Mutating a minibinder against ribosomal protein bS16

The binder covered a mixed surface on small ribosomal subunit protein bS16 from Planctomycetota: strands bearing aromatic and aliphatic side chains, a helix beside them, and a loop rich in basic residues. The binder was an 84-residue miniprotein with four helices. All structures here were computed, and the binding verdicts came from scoring those models, with nothing measured.

Target sequence: MVKIRLMRIGKKNRPSFRIGAFDIRSQRDGKCLENLGQYDVLEKNAEKQIVLHKERILHWLRKGAQPTETVALILKKHGVTLKPAAAAAPKAKEAAPAPPAEAPKPA

Starting binder: PLPYDLTDEELALLYFIFNVKASEEHKEEFRKYMLEQGAGDTLEAQFMKSVEFLEKYGLEGILIDFLEFRERMRRRREEREKNQ

Predicted structure:
Amino acid sequence: MVKIRLMRIGKKNRPSFRIGAFDIRSQRDGKCLENLGQYDVLEKNAEKQIVLHKERILHWLRKGAQPTETVALILKKHGVTLKPAAAAAPKAKEAAPAPPAEAPKPA
Amino acid sequence: PLPYDLTDEELALLYFIFNVKASEEHKEEFRKYMLEQGAGDTLEAQFMKSVEFLEKYGLEGILIDFLEFRERMRRRREEREKNQ
């Protein structure tokens, strides 16, 4: 069984975490099956503070990996679910409609 | 006052709650506080430094929310183990 969980990174004087897929039978300090992102609490740039490898996270979720409660909250806030977040409910602020597929498709 | 059995996940939860609820000004002050003071290297040191900031800036509500969430998670785990 695989868990998606946070592991604190031993950075000096900085709270920092890795989000990863871990085999529940592995030791804690053992093998991370895949790096799925990071959470650098003190990062000023919001795009770098929480980094999620969304497609890889979804891959593991489809295989039955279980996120911890903290990871689940992070994923929900960032719209990473097995269901499209945009279709969840149009109660998001101002639900600016999804841009019409204005991008002319190549070929 | 320090929660025993604090985990890496629970420390991350505190920071997540802070990030959701604090103003941008408090977030900037937090970054400055942690960088200038040194957050510490251990789980416990980082937690205590964070609590120190919350108390200094009158943000005890965030700590309370964290403790409530943590207690709720503990009760759910307990119920699951009881029901198998």
């Amino acid at each position: 069984m695989v868990k998606i969980r946070l592991m604190r990174i031993g950075k000096k004087n900085r709270p920092s975490f890795r989000i990863g897929a871990f085999d529940i039978r592995s030791q804690r300090d053992g093998k991370c099956l895949e790096n799925l992102g990071q959470y650098d609490v003190l990062e000023k740039n919001a795009e770098k503070q929480i980094v999620l490898h969304k497609e890889r996270i979804l891959h593991w979720l489809r295989k039955g990996a279980q996120p911890t409660e903290t990871v689940a909250l992070i994923l929900k806030k960032h719209g990473v679910t097995l269901k499209p977040a945009a279709a969840a409910a149009p109660k998001a602020k101002e639900a600016a409609p999804a841009p019409p597929a204005e991008a002319p498709k190549p070929a | 006052p320090l929660p025993y059995d604090l985990t890496d996940e629970e420390l991350a939860l505190l920071y997540f709650i802070f990030n959701v609820k604090a103003s941008e000004e408090h977030k900037e002050e937090f970054r400055k506080y942690m960088l200038e003071q040194g957050a510490g290297d251990t789980l416990e040191a980082q937690f205590m430094k964070s609590v120190e900031f919350l108390e200094k800036y009158g943000l005890e509500g965030i700590l309370i929310d964290f403790l409530e969430f943590r207690e709720r998670m503990r009760r759910r785990r307990e119920e699951r183990e009881k029901n198998q």

Each round mutated the best design so far, called the incumbent, and compared the variant with it.

Round 1. F16M changed a residue in the binder's first helix, where Phe16 packed against target Leu73, Ile74 and Lys77 and made a backbone hydrogen bond to target Tyr39. With this mutation applied, predicted binding stayed about flat, and the starting design remained the incumbent. Methionine touched target Tyr39, Ile50 and Ile74, and binder Asn19 gained a hydrogen bond to target Gln49. The aromatic ring was apparently dispensable when another hydrophobic group took its place.

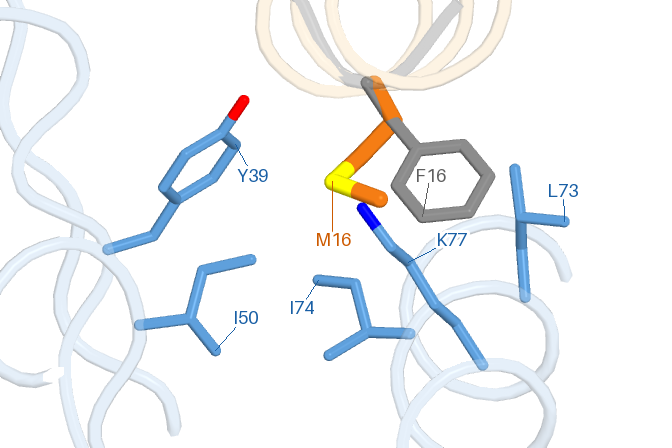
F16M with target Tyr39, Ile50, Leu73, Ile74 and Lys77, showing the old side chain in gray, the new one in orange and target residues in blue. Here and below, any dashes link polar atoms that lie close in one sampled model; only those that persist from model to model count as bonds in the text.

Round 2. D41L replaced a binder loop aspartate that packed against target Lys12, hydrogen-bonded to the backbone of target Asn13 and used its own backbone to bond with target Arg8. The takeaway was that predicted binding deteriorated. Leucine kept only the backbone bond, and neighboring Gly40 lost its bond to target Asn13. A nonpolar side chain cannot accept hydrogen bonds and was probably a poor partner for this basic loop.

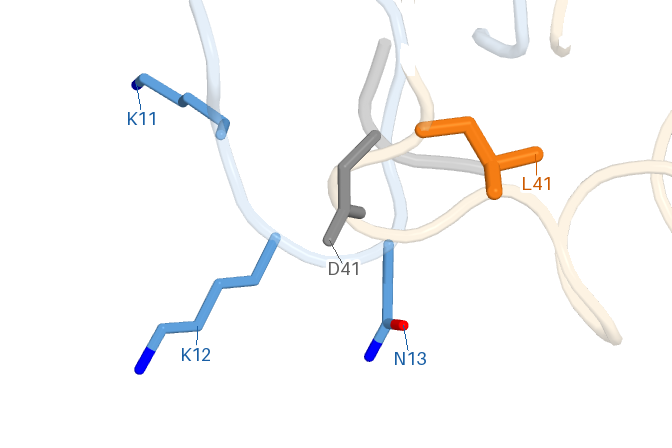
D41L with target Lys11, Lys12 and Asn13.

Round 3. G40S added a side chain in the same binder loop, where the glycine backbone bonded to target Asn13. The variant came out at approximate parity in predicted affinity. Serine made no lasting target contact, while binder Leu13 and Phe16 picked up packing on target Thr70 and Ile50, respectively. The lost bond was perhaps minor, or was offset by that packing.

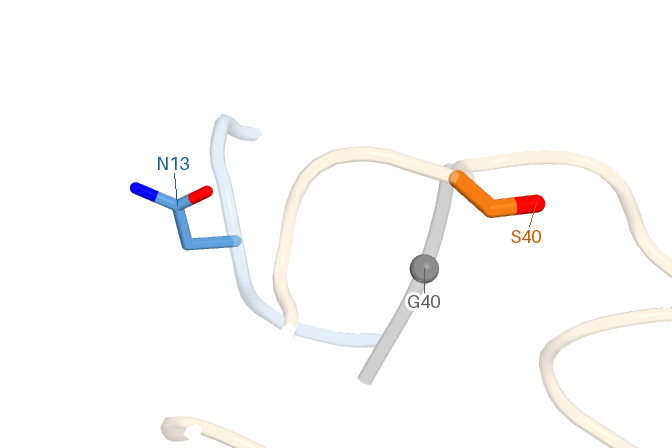
G40S with target Asn13.

Round 4. Q46Y/F69N altered binder Gln46, which rested on target Pro15 from the third helix, and Phe69, which rested on target Leu73 from the fourth. Relative to the incumbent, the modelled interaction was neither clearly stronger nor weaker. Tyrosine packed on target Asn13 and Pro15 and hydrogen-bonded to the backbone of Lys11, Asn13 and Arg14, whereas asparagine had no stable contact. A gain and a loss may have cancelled, or neither mattered much.

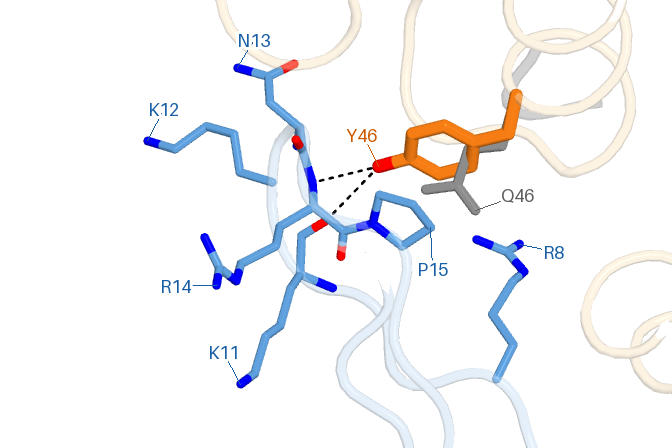
Q46Y with target Arg8, Lys11, Lys12, Asn13, Arg14 and Pro15.

Round 5. E9L/N19Q made two changes in the first helix. Binder Glu9 had hydrogen-bonded to target Thr68 and the backbone of target Leu6, while Asn19 only grazed target Tyr39 and Gln49. The pair was evaluated for predicted binding, and the call was unfavorable. Leucine packed on target Thr68 and Thr70 but gave up the side-chain bonds, and glutamine bonded to target Tyr39 and Gln49. Losing the carboxylate was a plausible cause, although the mutations were not separated.

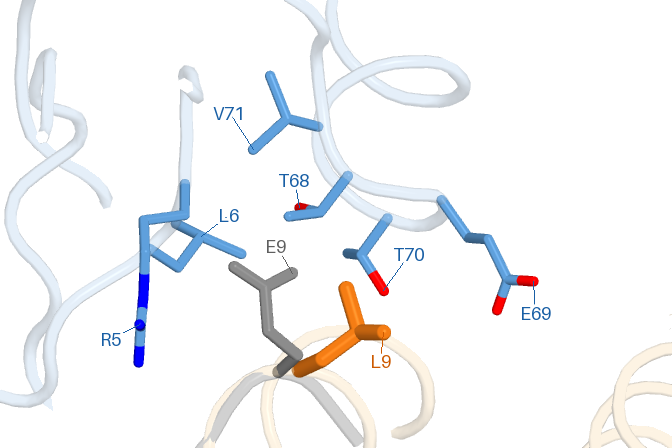
E9L with target Arg5, Leu6, Thr68, Glu69, Thr70 and Val71.

Round 6. F16L returned to the binder phenylalanine lying against target Leu73, Ile74 and Lys77. When it was applied, predicted binding went up, and the variant became the incumbent. Leucine packed on target Tyr39 and Ile74, while several backbone hydrogen bonds disappeared, so the contacts alone did not explain the gain. Its compact, branched shape may have fitted this hydrophobic patch better than a ring or a flexible methionine.

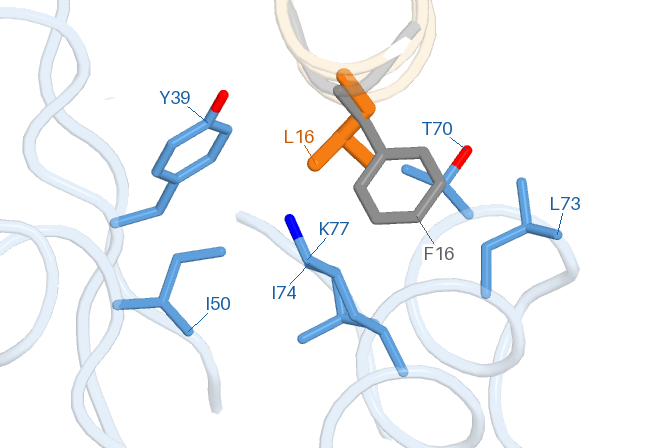
F16L with target Tyr39, Ile50, Thr70, Leu73, Ile74 and Lys77.

Round 7. Y15F/L43P removed the hydroxyl from binder Tyr15, which sat among target Pro15, Phe17, Tyr39 and Val41, and replaced third-helix Leu43, which only brushed target Arg8. Here the predicted result was a deterioration. Phenylalanine kept all the ring's packing partners and proline packed on target Arg8, but binder Ala39 lost a backbone bond with target Asn13. The preserved ring contacts cast suspicion on proline, though this round could not assign blame.

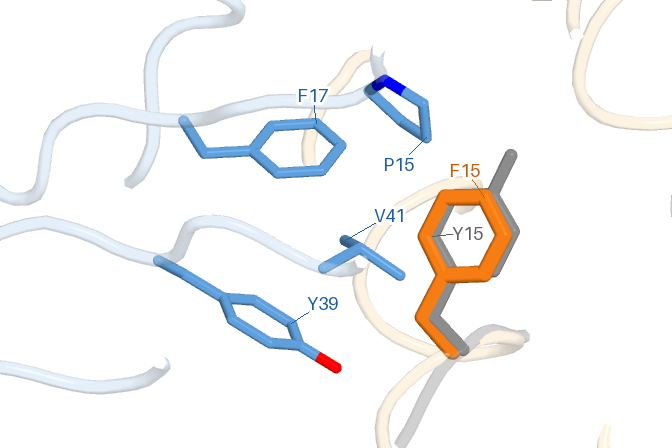
Y15F with target Pro15, Phe17, Tyr39 and Val41.

Round 8. L43P was applied alone to the binder leucine at the fringe of target Arg8. This variant showed a loss of predicted affinity. Proline again packed on Arg8, and binder Glu9 and Gly40 gained backbone bonds, so the contacts offered little explanation. Proline restricts the backbone and lacks an amide hydrogen, and may have strained the third helix or its adjoining loop. It could also account for the previous result.

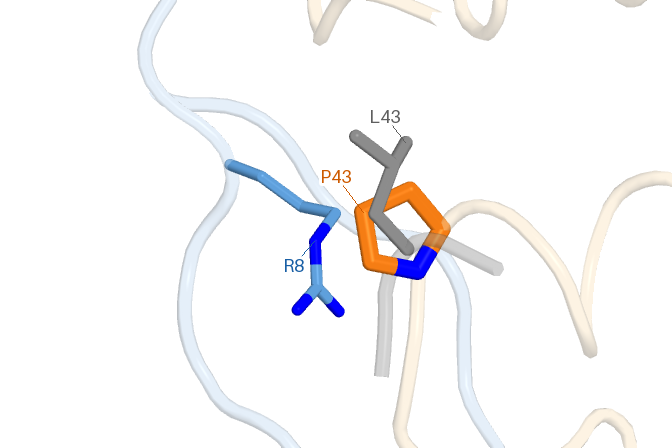
L43P with target Arg8.

Round 9. E9D shortened the binder glutamate that touched target Arg5 and hydrogen-bonded to target Leu6 and Thr68. The predicted interaction was about as strong as the incumbent's, so the mutation was not kept. Aspartate preserved both bonds and added a backbone bond to target Thr70, while binder Asp8 lost its salt bridge with target Arg8. Either acidic side chain seemed able to serve this site.

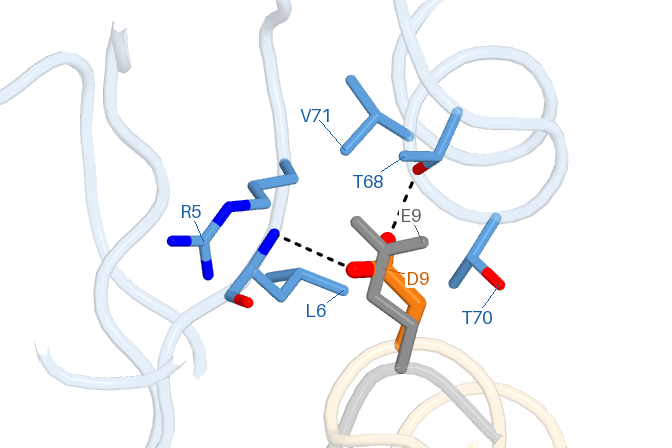
E9D with target Arg5, Leu6, Thr68, Thr70 and Val71.

Round 10. E9R/L35V reversed the charge of that same glutamate, beside target Arg5, Leu6 and Thr68, and shortened second-helix Leu35, which packed on target Leu42. The call on predicted binding was strongly unfavorable. No reliable bound arrangement emerged, leaving no contacts to inspect. Arginine could not have replaced the carboxylate as a hydrogen-bond acceptor and might have repelled target Arg5, but valine may also have contributed.

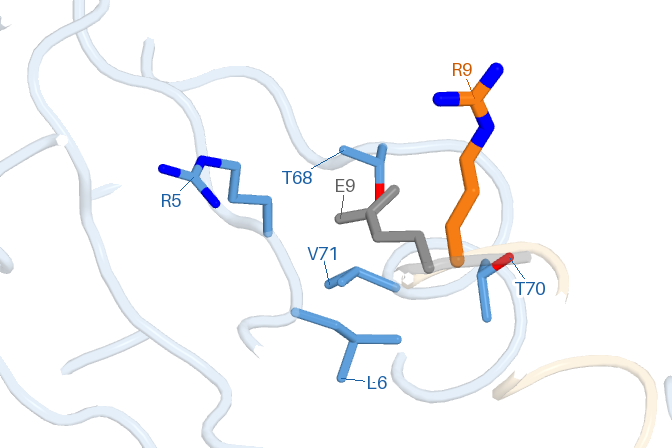
E9R with target Arg5, Leu6, Thr68, Thr70 and Val71.

Round 11. L16I/G38D changed binder Leu16, packed on target Tyr39 and Ile74, and loop residue Gly38, which scarcely reached target Asn13. With both applied, predicted binding went down. Isoleucine kept the same partners and aspartate formed a salt bridge with target Lys12, but binder Ala39 and Asp41 lost their bonds to target Asn13. The loop may have shifted on losing glycine, or isoleucine's branching near the backbone may have suited the helix less well.

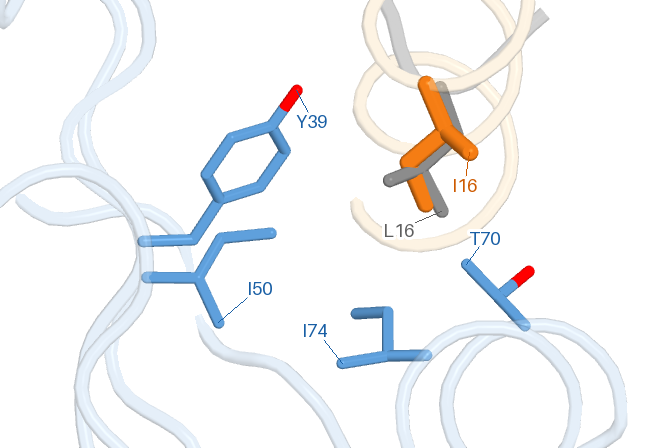
L16I with target Tyr39, Ile50, Thr70 and Ile74.

Round 12. Y15F was tested by itself, on the binder tyrosine surrounded by target Pro15, Phe17, Tyr39 and Val41. The takeaway was that predicted binding held roughly steady, and the incumbent stayed. Phenylalanine reproduced the packing, with no changes elsewhere. The hydroxyl therefore seemed unnecessary, which further implicated proline in round 7.

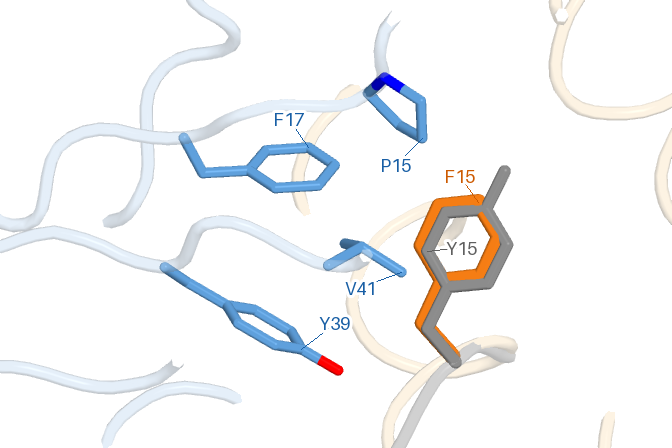
Y15F with target Pro15, Phe17, Tyr39 and Val41.

Round 13. L16F/Q46N restored phenylalanine where binder Leu16 met target Tyr39 and Ile74, and shortened Gln46, which lay on target Pro15. The variant lost predicted affinity. Phenylalanine reached more widely, adding target Ile50, Leu73 and Lys77, while asparagine made only glancing contacts and binder Ala39 and Gly40 lost their bonds to target Asn13. The result agreed with the earlier preference for leucine, although Q46N may have shared the responsibility.

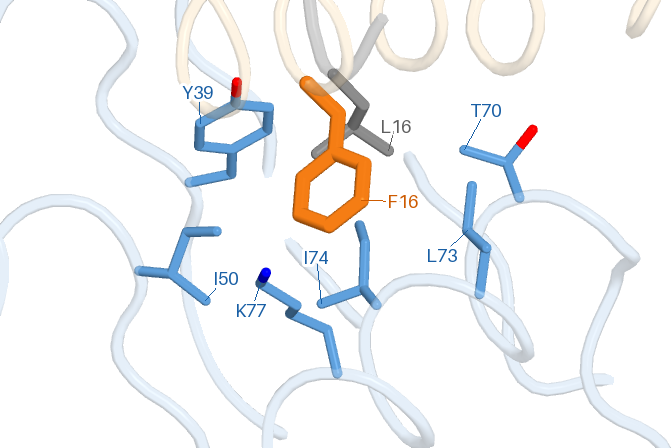
L16F with target Tyr39, Ile50, Thr70, Leu73, Ile74 and Lys77.

Round 14. A12Q/L43P enlarged binder Ala12, which packed on target Phe17 from the first helix, and again replaced Leu43 at the edge of target Arg8. Relative to the incumbent, the predicted interaction was far weaker, and the complex could not be modelled with confidence. Proline alone had cost less, suggesting that glutamine added to the damage. A long polar side chain probably had too little room where a methyl group had fitted.

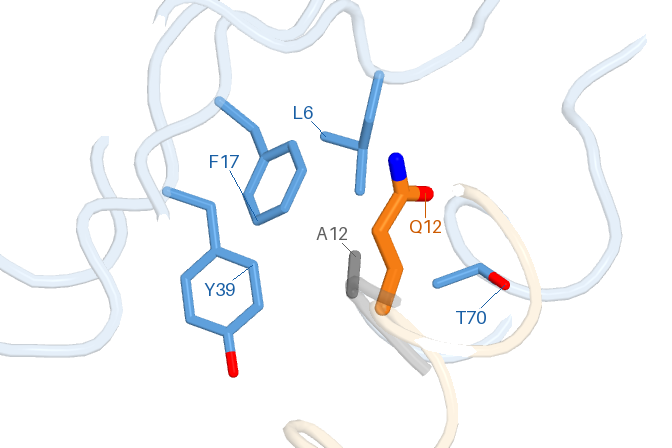
A12Q with target Leu6, Phe17, Tyr39 and Thr70.

Round 15. L43R/R80W changed two peripheral binder residues, Leu43 near target Arg8 and fourth-helix Arg80, which just skimmed target Glu69. The call on predicted binding was about neutral, and neither was kept. The new arginine packed on target Arg8 despite their like charges, and tryptophan found no consistent partner. This apparent tolerance fitted the idea that proline's trouble at position 43 lay in the backbone.

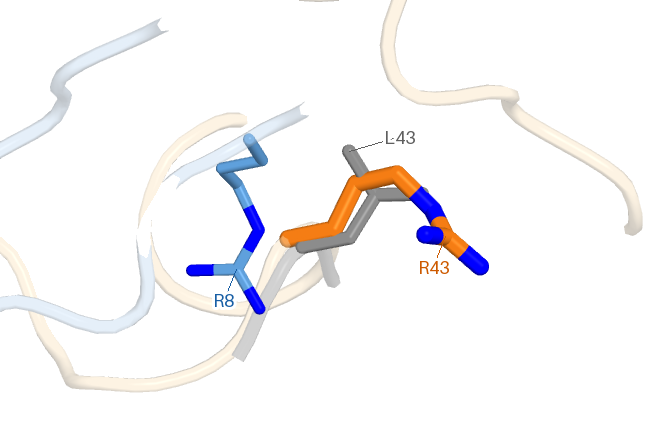
L43R with target Arg8.

Round 16. Y15L removed the binder's aromatic ring from among target Pro15, Phe17, Tyr39 and Val41. When it was applied, predicted binding went down. Leucine still touched target Pro15 and Val41 but no longer packed on Phe17 or Tyr39, and new polar contacts elsewhere did not compensate. Since phenylalanine had been tolerated, the site probably needed a broad ring to reach the target's aromatic residues.

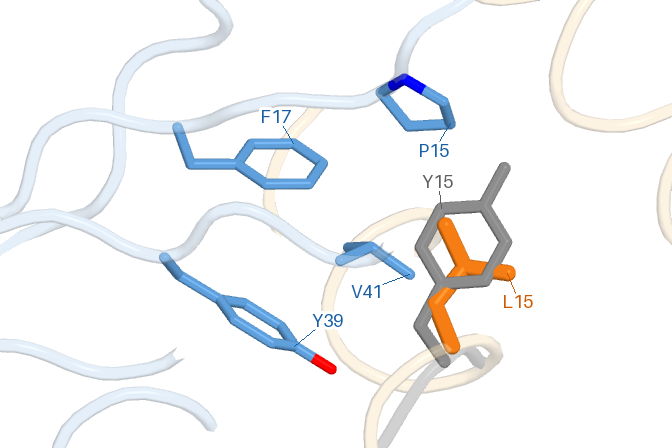
Y15L with target Pro15, Phe17, Tyr39 and Val41.

Round 17. D8M replaced a first-helix aspartate that formed a salt bridge with target Arg8 and hydrogen-bonded to its backbone. The takeaway was a decline in predicted binding. Methionine packed on target Leu6, Met7 and Arg8 but made neither polar interaction. The salt bridge had vanished without clear penalty in round 9, so the bond to the target backbone may have been the greater loss.

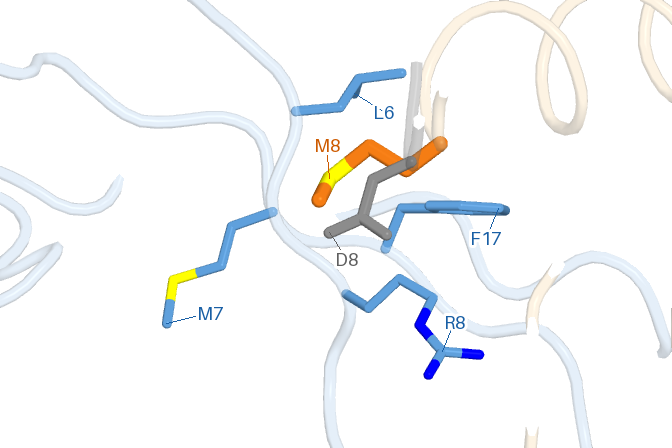
D8M with target Leu6, Met7, Arg8 and Phe17.

Round 18. E9D/F69M shortened binder Glu9, bonded to target Leu6 and Thr68, and replaced Phe69, which packed on target Leu73. The variant gained predicted affinity and became the incumbent, carrying both mutations forward with F16L. Aspartate kept the hydrogen bonds and added a backbone bond to target Thr70, while methionine only brushed target Leu73. E9D alone had been neutral, pointing to F69M or the combination, but the contacts did not reveal why.

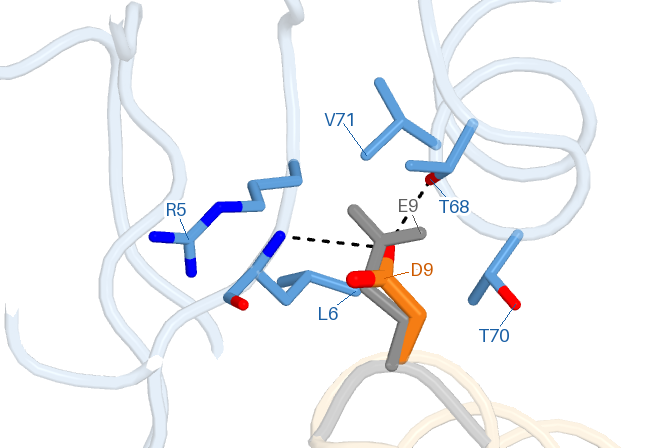
E9D with target Arg5, Leu6, Thr68, Thr70 and Val71, with the old binder overlaid on the new pose.

Round 19. L43P was tried in the new incumbent, where binder Leu43 still lay only lightly against target Arg8. The modelled interaction became weaker, and the incumbent stood. Proline packed on Arg8 and binder Gly40 gained a backbone bond with target Asn13, much as before. A backbone penalty again seemed likelier than any lost contact.

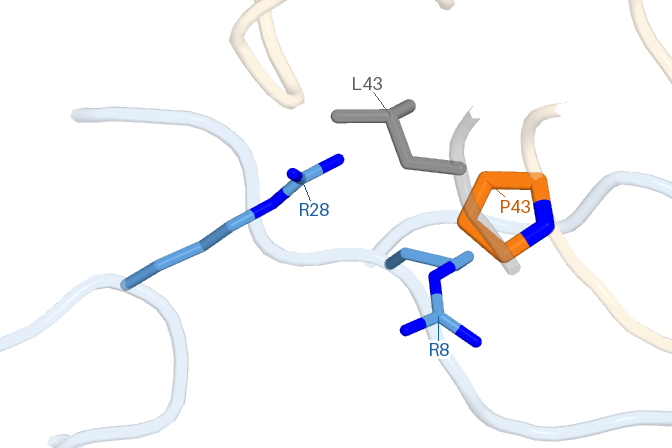
L43P with target Arg8 and Arg28.

The best design overall was E9D/F16L/F69M, from round 18. It had a confidently modelled interface and was predicted to bind better than the start.

Final binder: PLPYDLTDDELALLYLIFNVKASEEHKEEFRKYMLEQGAGDTLEAQFMKSVEFLEKYGLEGILIDFLEMRERMRRRREEREKNQ

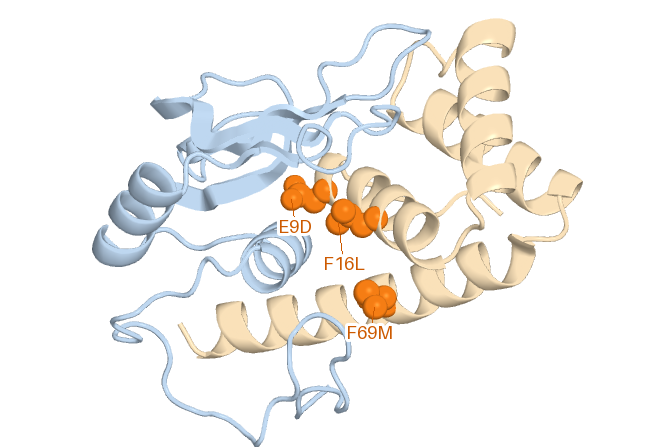
The final complex, with the target in pale blue, the binder in pale orange and side chains that differ from the start as orange spheres.

The predictions favored a binder whose first helix combined polar anchors with well-fitted hydrophobic packing. They favored aspartate at binder position 8 and either acid at 9, bonding to the target's strand backbone at Arg8 and Leu6 and to Thr68. Alongside these, they pointed to a small residue at 12 against target Phe17, an aromatic ring at 15 among target Pro15, Phe17, Tyr39 and Val41, and leucine at 16 against target Tyr39 and Ile74.

Beyond that helix, the models favored keeping Asp41 beside the target's basic loop, and methionine at binder position 69 when paired with Asp9. They argued against proline at 43, nonpolar replacements for Asp8 or Asp41, and loss of the ring at 15. On the weaker evidence of paired mutations, they also argued against leucine or arginine at 9 and glutamine at 12.